# Reading an antibody interface on a helix-turn-helix protein

The surface this antibody covers is mostly helical, with neighboring loops at its edges, and it mixes leucines with polar and positively charged side chains. It belongs to an archaeal HTH iclR-type domain-containing protein, of which the sequence shown may be just one domain.

Target sequence: MSDTKIFRRMPRKLLEKVAALPDMLKEPFVALYCLESSLNRPVKAAEVAKHIGKARAYTHSLLLQLERLGLVKTSKKGKVKLFSINPERGKKE

Starting antibody Fv: VH: QVQLQQPGAELVQPGTSVRLSCKASGYFFNTLAIHWVKQRPGQGLEWIGEILLLFDVVNYNEKFKTKATLTVDKSSSTAYMQLSSLTSEDSAVYYCTREENPLLGIQYWGQGTLVTVSA VL: DIQMTQSPASLSASVGETVTITCRASGNIYSHLAWYQQKQGKSPQLLVYNANTLADGVPSRFSGSESGTQYSLKINSLQPEDFGSYYCQHYYSLPWTFGSGTKLELK

Predicted starting complex, target first:
Amino acid sequence: MSDTKIFRRMPRKLLEKVAALPDMLKEPFVALYCLESSLNRPVKAAEVAKHIGKARAYTHSLLLQLERLGLVKTSKKGKVKLFSINPERGKKE
Amino acid sequence: QVQLQQPGAELVQPGTSVRLSCKASGYFFNTLAIHWVKQRPGQGLEWIGEILLLFDVVNYNEKFKTKATLTVDKSSSTAYMQLSSLTSEDSAVYYCTREENPLLGIQYWGQGTLVTVSA
Amino acid sequence: DIQMTQSPASLSASVGETVTITCRASGNIYSHLAWYQQKQGKSPQLLVYNANTLADGVPSRFSGSESGTQYSLKINSLQPEDFGSYYCQHYYSLPWTFGSGTKLELK
């Protein structure tokens, strides 16, 4: 499944949030969305970094910014931090 | 460019609450986050939390999660922090600050509000 | 949580001297470090971001550097307006934390 097809199925409200992101955060967000959809599991920072052709540490910092903005959530499997799309964007305590 | 206006001082009684204001002049739309920072005399700086304006997210330092409540009124370009159940430990200068670019951290600081909790 | 250990707590120096202030992060922050100057009675002002980039209007006698998790602020040829307090701060992950500060005083 191509990234273009997955991107076209992204909800309109989410697309609006992506458009509002600082430019440096758009690419890693879209990559995470596509990878999570394709892999059907939470994603490692290294996998996102490979997908966008950037350094792992840099990509990890961008994913942490996306978590801070409420668009991404983190989880752990053992010692490994994993990233996924936050399905409840905008709904929080 | 953008100025953050805070009242200079608030004198308050123990056990009460106070709401501190932070009015941004100018270009509020490009503000990523407003942060609040506490400084007690001789105690350095503590990050209280942030409100992310376009994303409707508030993140708190766990230490302040039950003490501070952050809100914003976008129509008046004013951020607020309410401090509850005031004690002498809350006597401090409170700064509001502005972040525009997440790779640069805090870019602008308000003048600070001195909160004095009377004995 | 990442803690910032700043040293020294205070420093006495004369105009014209060169001083160095250090902060060590308790974990990797990948250059997400800022330095602030706070003069007596004033709010902090940004001096350095991204570990080594001078904020707009900051004189070139200030410089930031990093080695691993250690970060340094160097002030060459101190001027009278440089005395005050200095704080480091990381913005890599939440919560953001500051160093304990360094008070730079005229000898």

Every structure and outcome here is computed, so the verdicts describe predicted interface quality, untested by experiment. Numbering runs sequentially along each chain, without an antibody numbering scheme. Residues marked heavy or light belong to the antibody, and all others to the target.

At the start, heavy Glu50 and heavy Glu99 form salt bridges with Arg68, while heavy Phe55 lies against Ala20, Leu21, Leu69 and Leu71. The light chain reaches the helix carrying His60. Each design is made from, and compared with, the best so far, called the working design.

## 1. Light Y92E

The replacement light Y92E is predicted to be harmful. In CDR-L3, light Tyr92 hydrogen-bonds to His60 and rests against Ser61 and Leu64. With glutamate, the antibody cannot be placed reliably on the target. Losing the ring's packing surface may be the cost in this setting, and the starting antibody remains the working design.

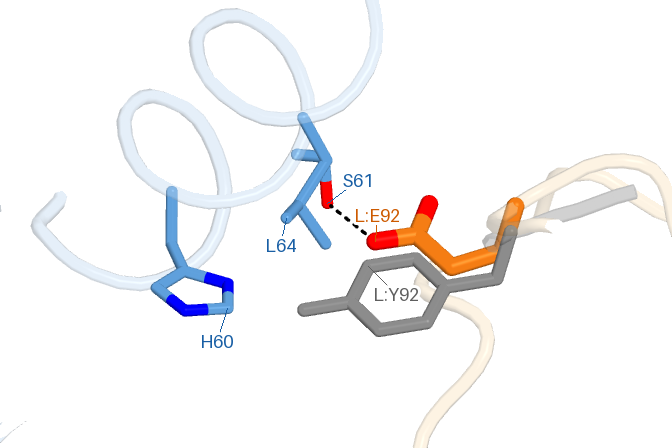
Light Y92E is shown near His60, Ser61 and Leu64, with the old side chain gray, the new one orange and target residues blue. Throughout, dashed lines are the polar contacts of just the one model drawn; only those that persist from model to model count as bonds in the text.

## 2. Heavy L52F and heavy E99V

Together, heavy L52F and heavy E99V rank lower. Heavy Leu52 in CDR-H2 lies against Arg68 and Leu69, and heavy Glu99 in CDR-H3 pairs with the charge of Arg68. The variant has no dependable pose. Valine cannot make a salt bridge and phenylalanine may crowd the site, so either could be responsible. Neither is kept.

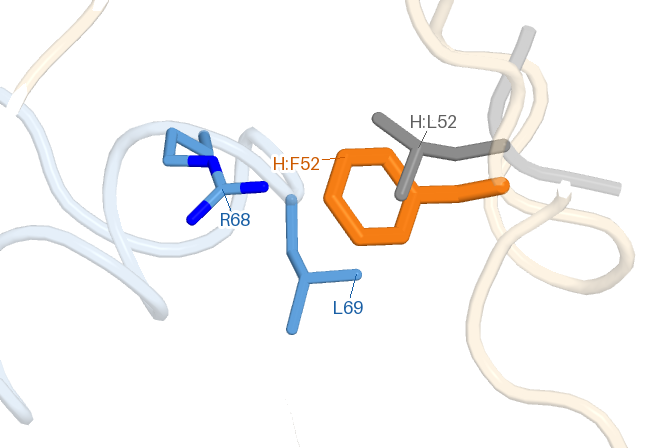
Heavy L52F is drawn with Arg68 and Leu69.

## 3. Heavy L103M and light Y92E

Combining heavy L103M with light Y92E is predicted to be highly advantageous, and this becomes the working design. The antibody shifts on the target. In CDR-H3, heavy Leu103 touches Met24, whereas heavy Met103 reaches Tyr58. Light Glu92 retains the tyrosine's hydrogen bond to His60, packs against that residue and gains a salt bridge with Lys81. Heavy Leu54 and heavy Val57 also settle onto Leu69.

Design 1 has the same glutamate and ranks lower, so the methionine makes the difference between the two. Its flexible side chain may permit a pose in which the acid can reach Lys81. Methionine is not tested without the glutamate.

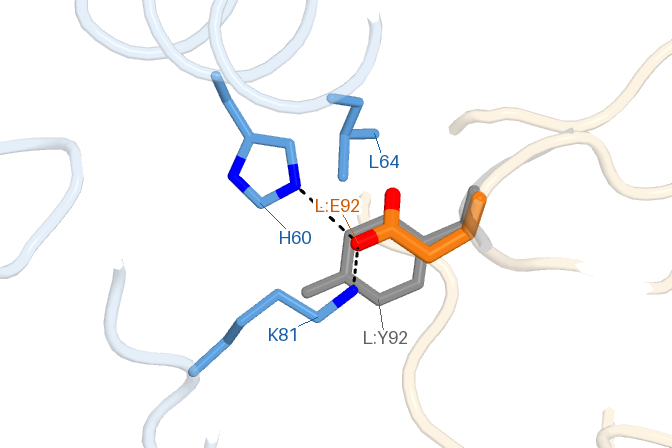
Light Y92E appears with His60, Leu64 and Lys81, with the old antibody laid onto the new pose.

## 4. Light Y30P and light Y91F

The design with light Y30P and light Y91F ranks much lower and is set aside. Light Tyr30 in CDR-L1 lies against His60 and Lys81 and hydrogen-bonds to the Lys81 backbone; proline touches Ala57 instead. Light Tyr91 only grazes Leu64, while light Phe91 makes a backbone hydrogen bond to Gln65.

The pose moves, and heavy Leu54 and heavy Val57 leave Leu69. Proline's lack of reach and of a hydroxyl is a plausible cause, though the replacements are not separated.

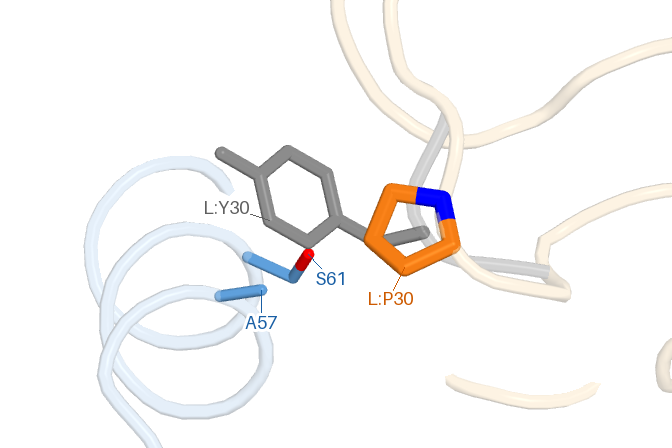
Light Y30P is shown with Ala57 and Ser61, with the old antibody superimposed on the new pose.

## 5. Heavy L54F and heavy V58Y

Heavy L54F with heavy V58Y, both in CDR-H2, is predicted to be very damaging. Heavy Leu54 sits against Leu21, Pro22 and Leu69, but the phenylalanine finds no lasting contact. Heavy position 58 has none before or after. The antibody shifts, and heavy Met103 loses Tyr58. Either replacement might disturb the loop, and both are dropped.

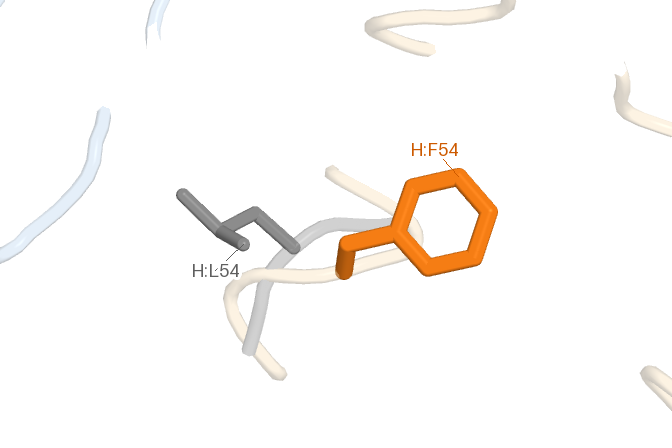
Heavy L54F is shown with the old antibody laid onto the new pose and no target residue near enough to draw.

## 6. Heavy M103F and light E92R

Introducing heavy M103F and light E92R gives a design that ranks far lower. In a shifted pose, heavy Phe103 contacts Met24, Leu62 and Gln65 in place of Tyr58. Light Arg92 still hydrogen-bonds to His60 and now touches Ser61, but the salt bridge to Lys81 is gone, as expected when an acid becomes a base. Charge reversal and the stiffer ring may both contribute. The working design stands.

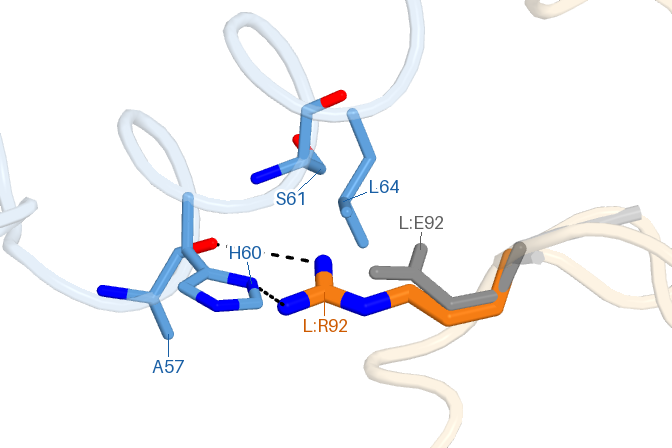
Light E92R appears with Ala57, His60, Ser61 and Leu64, with the old antibody overlaid on the new pose.

## 7. Heavy L54W

Heavy L54W is predicted to be tolerated, with essentially no change in rank. Tryptophan keeps the leucine's contacts with Leu21 and Pro22 but gives up Leu69, while heavy Leu32 gains Met24. A large ring evidently can fit here, so bulk at this position is an unlikely explanation for design 5. With no gain, leucine stays.

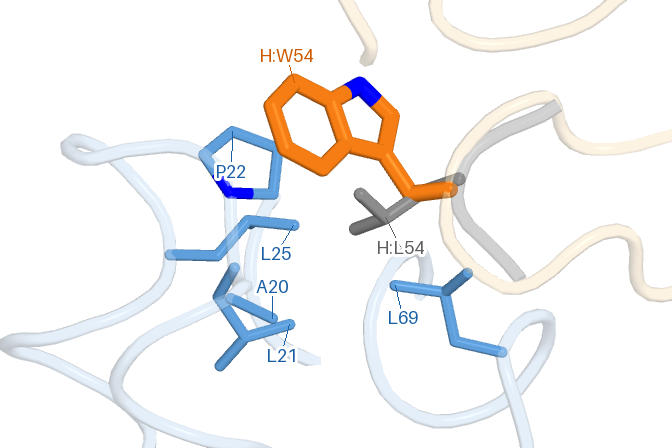
Heavy L54W is drawn among Ala20, Leu21, Pro22, Leu25 and Leu69.

## 8. Heavy L52Y

On its own, heavy L52Y is predicted to be very harmful. Tyrosine preserves the leucine's packing against Arg68 and Leu69, extends it to Gln65, and hydrogen-bonds to Gln65 and Arg68. These added contacts do not explain the decline. Since phenylalanine here is also part of a lower-ranked design, the space may suit a compact aliphatic side chain better than a ring. Leucine is retained.

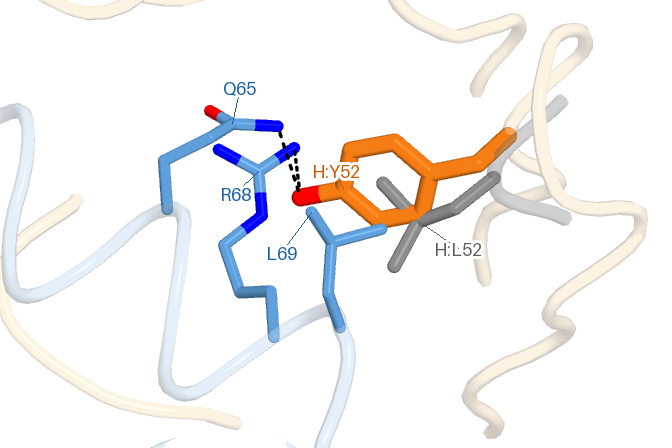
Heavy L52Y is shown beside Gln65, Arg68 and Leu69.

## 9. Heavy E50Y

The design carrying heavy E50Y ranks much lower and is discarded. Heavy Glu50 in CDR-H2 forms a salt bridge with Arg68, and with tyrosine no trustworthy pose emerges. Aromatic rings can stack against arginine, but this site appears to need the negative charge, the smaller size, or both.

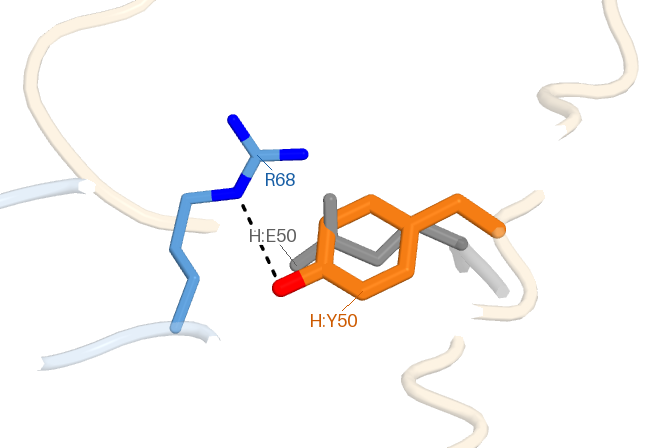
Heavy E50Y is drawn with Arg68.

## 10. Heavy L54M and light H32V

A large drop in rank follows heavy L54M and light H32V, so neither is carried forward. Heavy Leu54 covers Leu21, Pro22 and Leu69. Light His32 in CDR-L1 rests on His60 and hydrogen-bonds to Ser61, a bond that a valine side chain cannot make. The variant's placement is uncertain. The tolerance of tryptophan at heavy position 54 casts suspicion on the valine, without settling the matter.

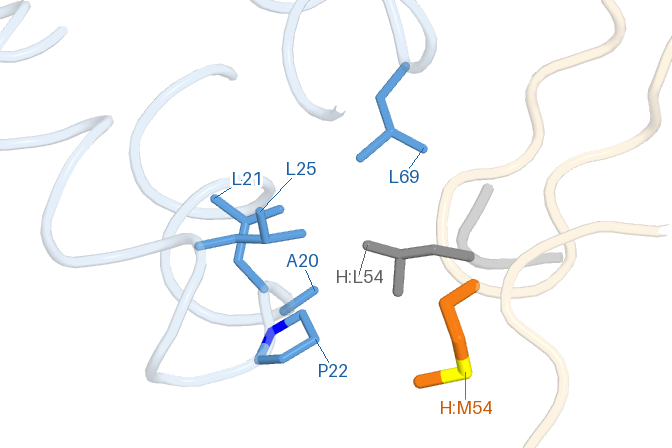
Heavy L54M appears near Ala20, Leu21, Pro22, Leu25 and Leu69, with the variant laid onto the earlier pose.

## 11. Heavy N59I and light Y30H

The pair heavy N59I and light Y30H is predicted to be strongly damaging. Heavy Asn59 in CDR-H2 hydrogen-bonds to the Arg68 backbone, and light Tyr30 to the Lys81 backbone. Isoleucine has no polar side-chain group, and histidine has less reach than tyrosine. Either loss could account for the lack of a convincing pose, and the working design is unchanged.

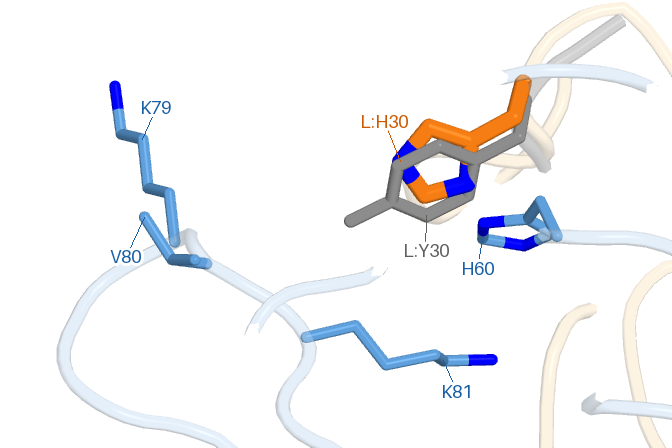
Light Y30H is shown with His60, Lys79, Val80 and Lys81, with the variant placed on the earlier pose.

## 12. Heavy L32F

Heavy L32F is predicted to be helpful and enters the working design. In CDR-H1, heavy Leu32 only brushes Gln65, whereas phenylalanine lies against Gln65, Arg68 and Leu69. The ring probably fills space along this helix that leucine leaves open.

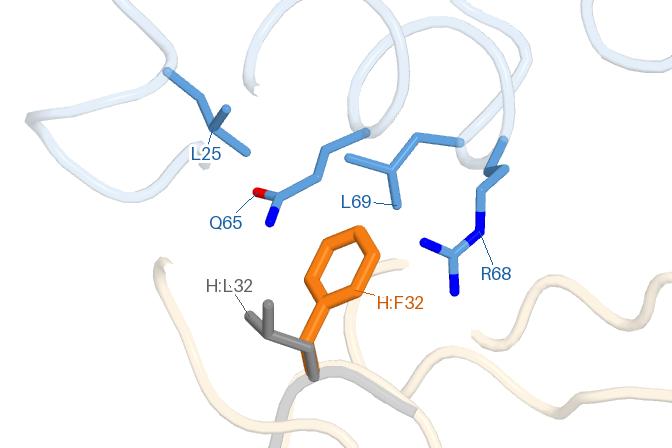
Heavy L32F is drawn with Leu25, Gln65, Arg68 and Leu69.

## 13. Light L94W and light W96E

With light L94W and light W96E, the design ranks far lower and is not adopted. Light Leu94 and light Trp96, both in CDR-L3, pack against Arg68, and the variant yields no reliable complex. Another acid near arginine might seem attractive, but Arg68 already pairs with heavy Glu50 and heavy Glu99. Lost packing, excess charge or crowding by the new tryptophan could each matter.

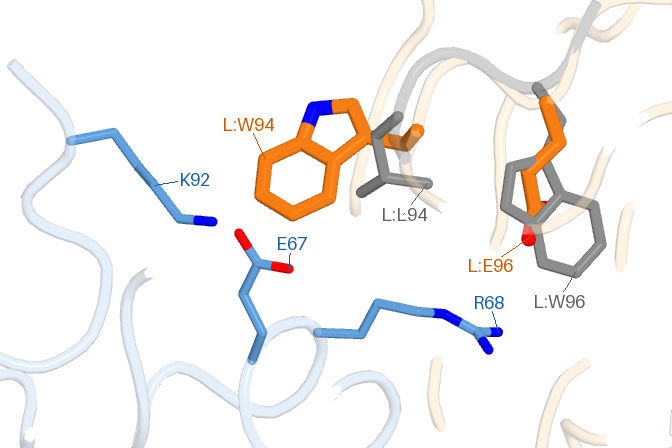
Light L94W and light W96E appear with Glu67, Arg68 and Lys92, with the variant overlaid on the earlier pose.

## 14. Heavy F32Q and heavy N101P

Heavy F32Q together with heavy N101P ranks higher and becomes the working design. Heavy Gln32 gives up the phenylalanine's contacts with Gln65, Arg68 and Leu69. In CDR-H3, heavy Asn101 grazes Gln65, while proline makes no persistent contact. Elsewhere, heavy Met103 gains Leu64 and Gln65, and light His32 loses its hydrogen bond to Ser61.

The benefit therefore seems indirect. Proline restricts the backbone and may position the nearby methionine, although neither replacement is tested alone.

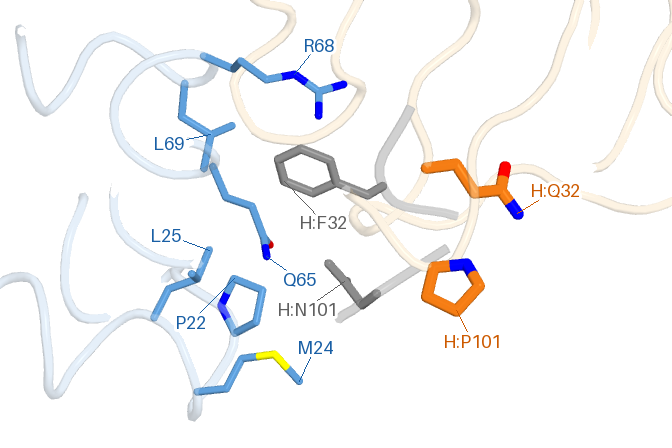
Heavy F32Q and heavy N101P are shown with Pro22, Met24, Leu25, Gln65, Arg68 and Leu69.

## 15. Heavy F55S

The replacement heavy F55S is predicted to be severely harmful. Heavy Phe55 in CDR-H2 covers Lys17, Ala20 and Leu21, and with serine the antibody has no well-defined position. A small polar side chain presumably cannot cover this largely nonpolar patch, so phenylalanine stays.

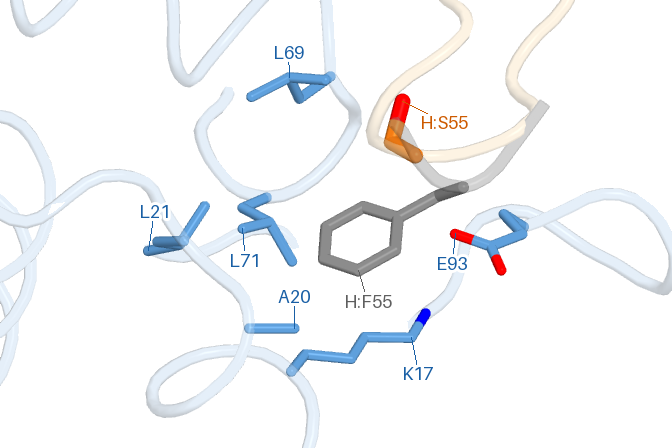
Heavy F55S appears with Lys17, Ala20, Leu21, Leu69 and Leu71, with the variant laid onto the earlier pose.

## What the predictions favor

Design 14 is the best overall, ranking far above the start with a confidently predicted interface. It carries heavy L32Q, N101P and L103M, and light Y92E.

Final sequences: VH: QVQLQQPGAELVQPGTSVRLSCKASGYFFNTQAIHWVKQRPGQGLEWIGEILLLFDVVNYNEKFKTKATLTVDKSSSTAYMQLSSLTSEDSAVYYCTREEPPMLGIQYWGQGTLVTVSA VL: DIQMTQSPASLSASVGETVTITCRASGNIYSHLAWYQQKQGKSPQLLVYNANTLADGVPSRFSGSESGTQYSLKINSLQPEDFGSYYCQHYESLPWTFGSGTKLELK

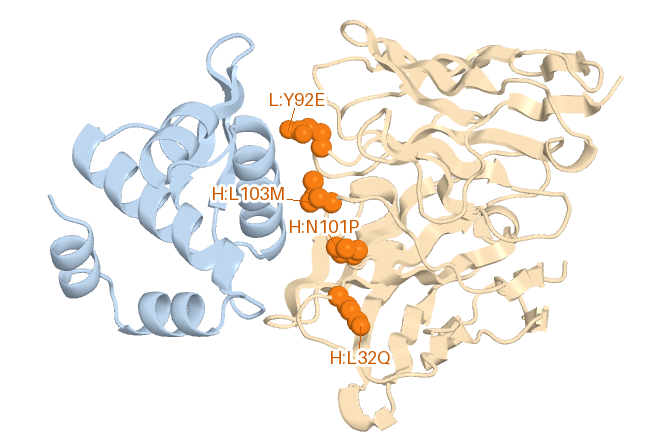
The final complex shows the target in pale blue, the antibody in pale orange, and side chains that differ from the start as orange spheres.

The predictions favor surrounding Arg68 with complementary chemistry: acids at heavy positions 50 and 99, packing from heavy Leu52 and light Trp96, and a hydrogen bond from heavy Asn59 to its backbone. The patch around Ala20, Leu21 and Leu69 suits nonpolar side chains, supplied by heavy Leu54, heavy Phe55 and heavy Val57.

Near His60 and Lys81, the favored residues are light Tyr30 and light Glu92, the latter in company with heavy Met103, which ends up against Leu64, Gln65 and Arg68. Heavy position 32 can contribute an aromatic contact, but the best design does without it, pairing glutamine there with heavy Pro101.

The predictions argue against rings at heavy positions 50 and 52 and a small polar residue at heavy position 55. Less certainly, because the evidence comes from paired replacements, they discourage shortening light Tyr30, making light position 92 positive, or removing the other partners of Arg68.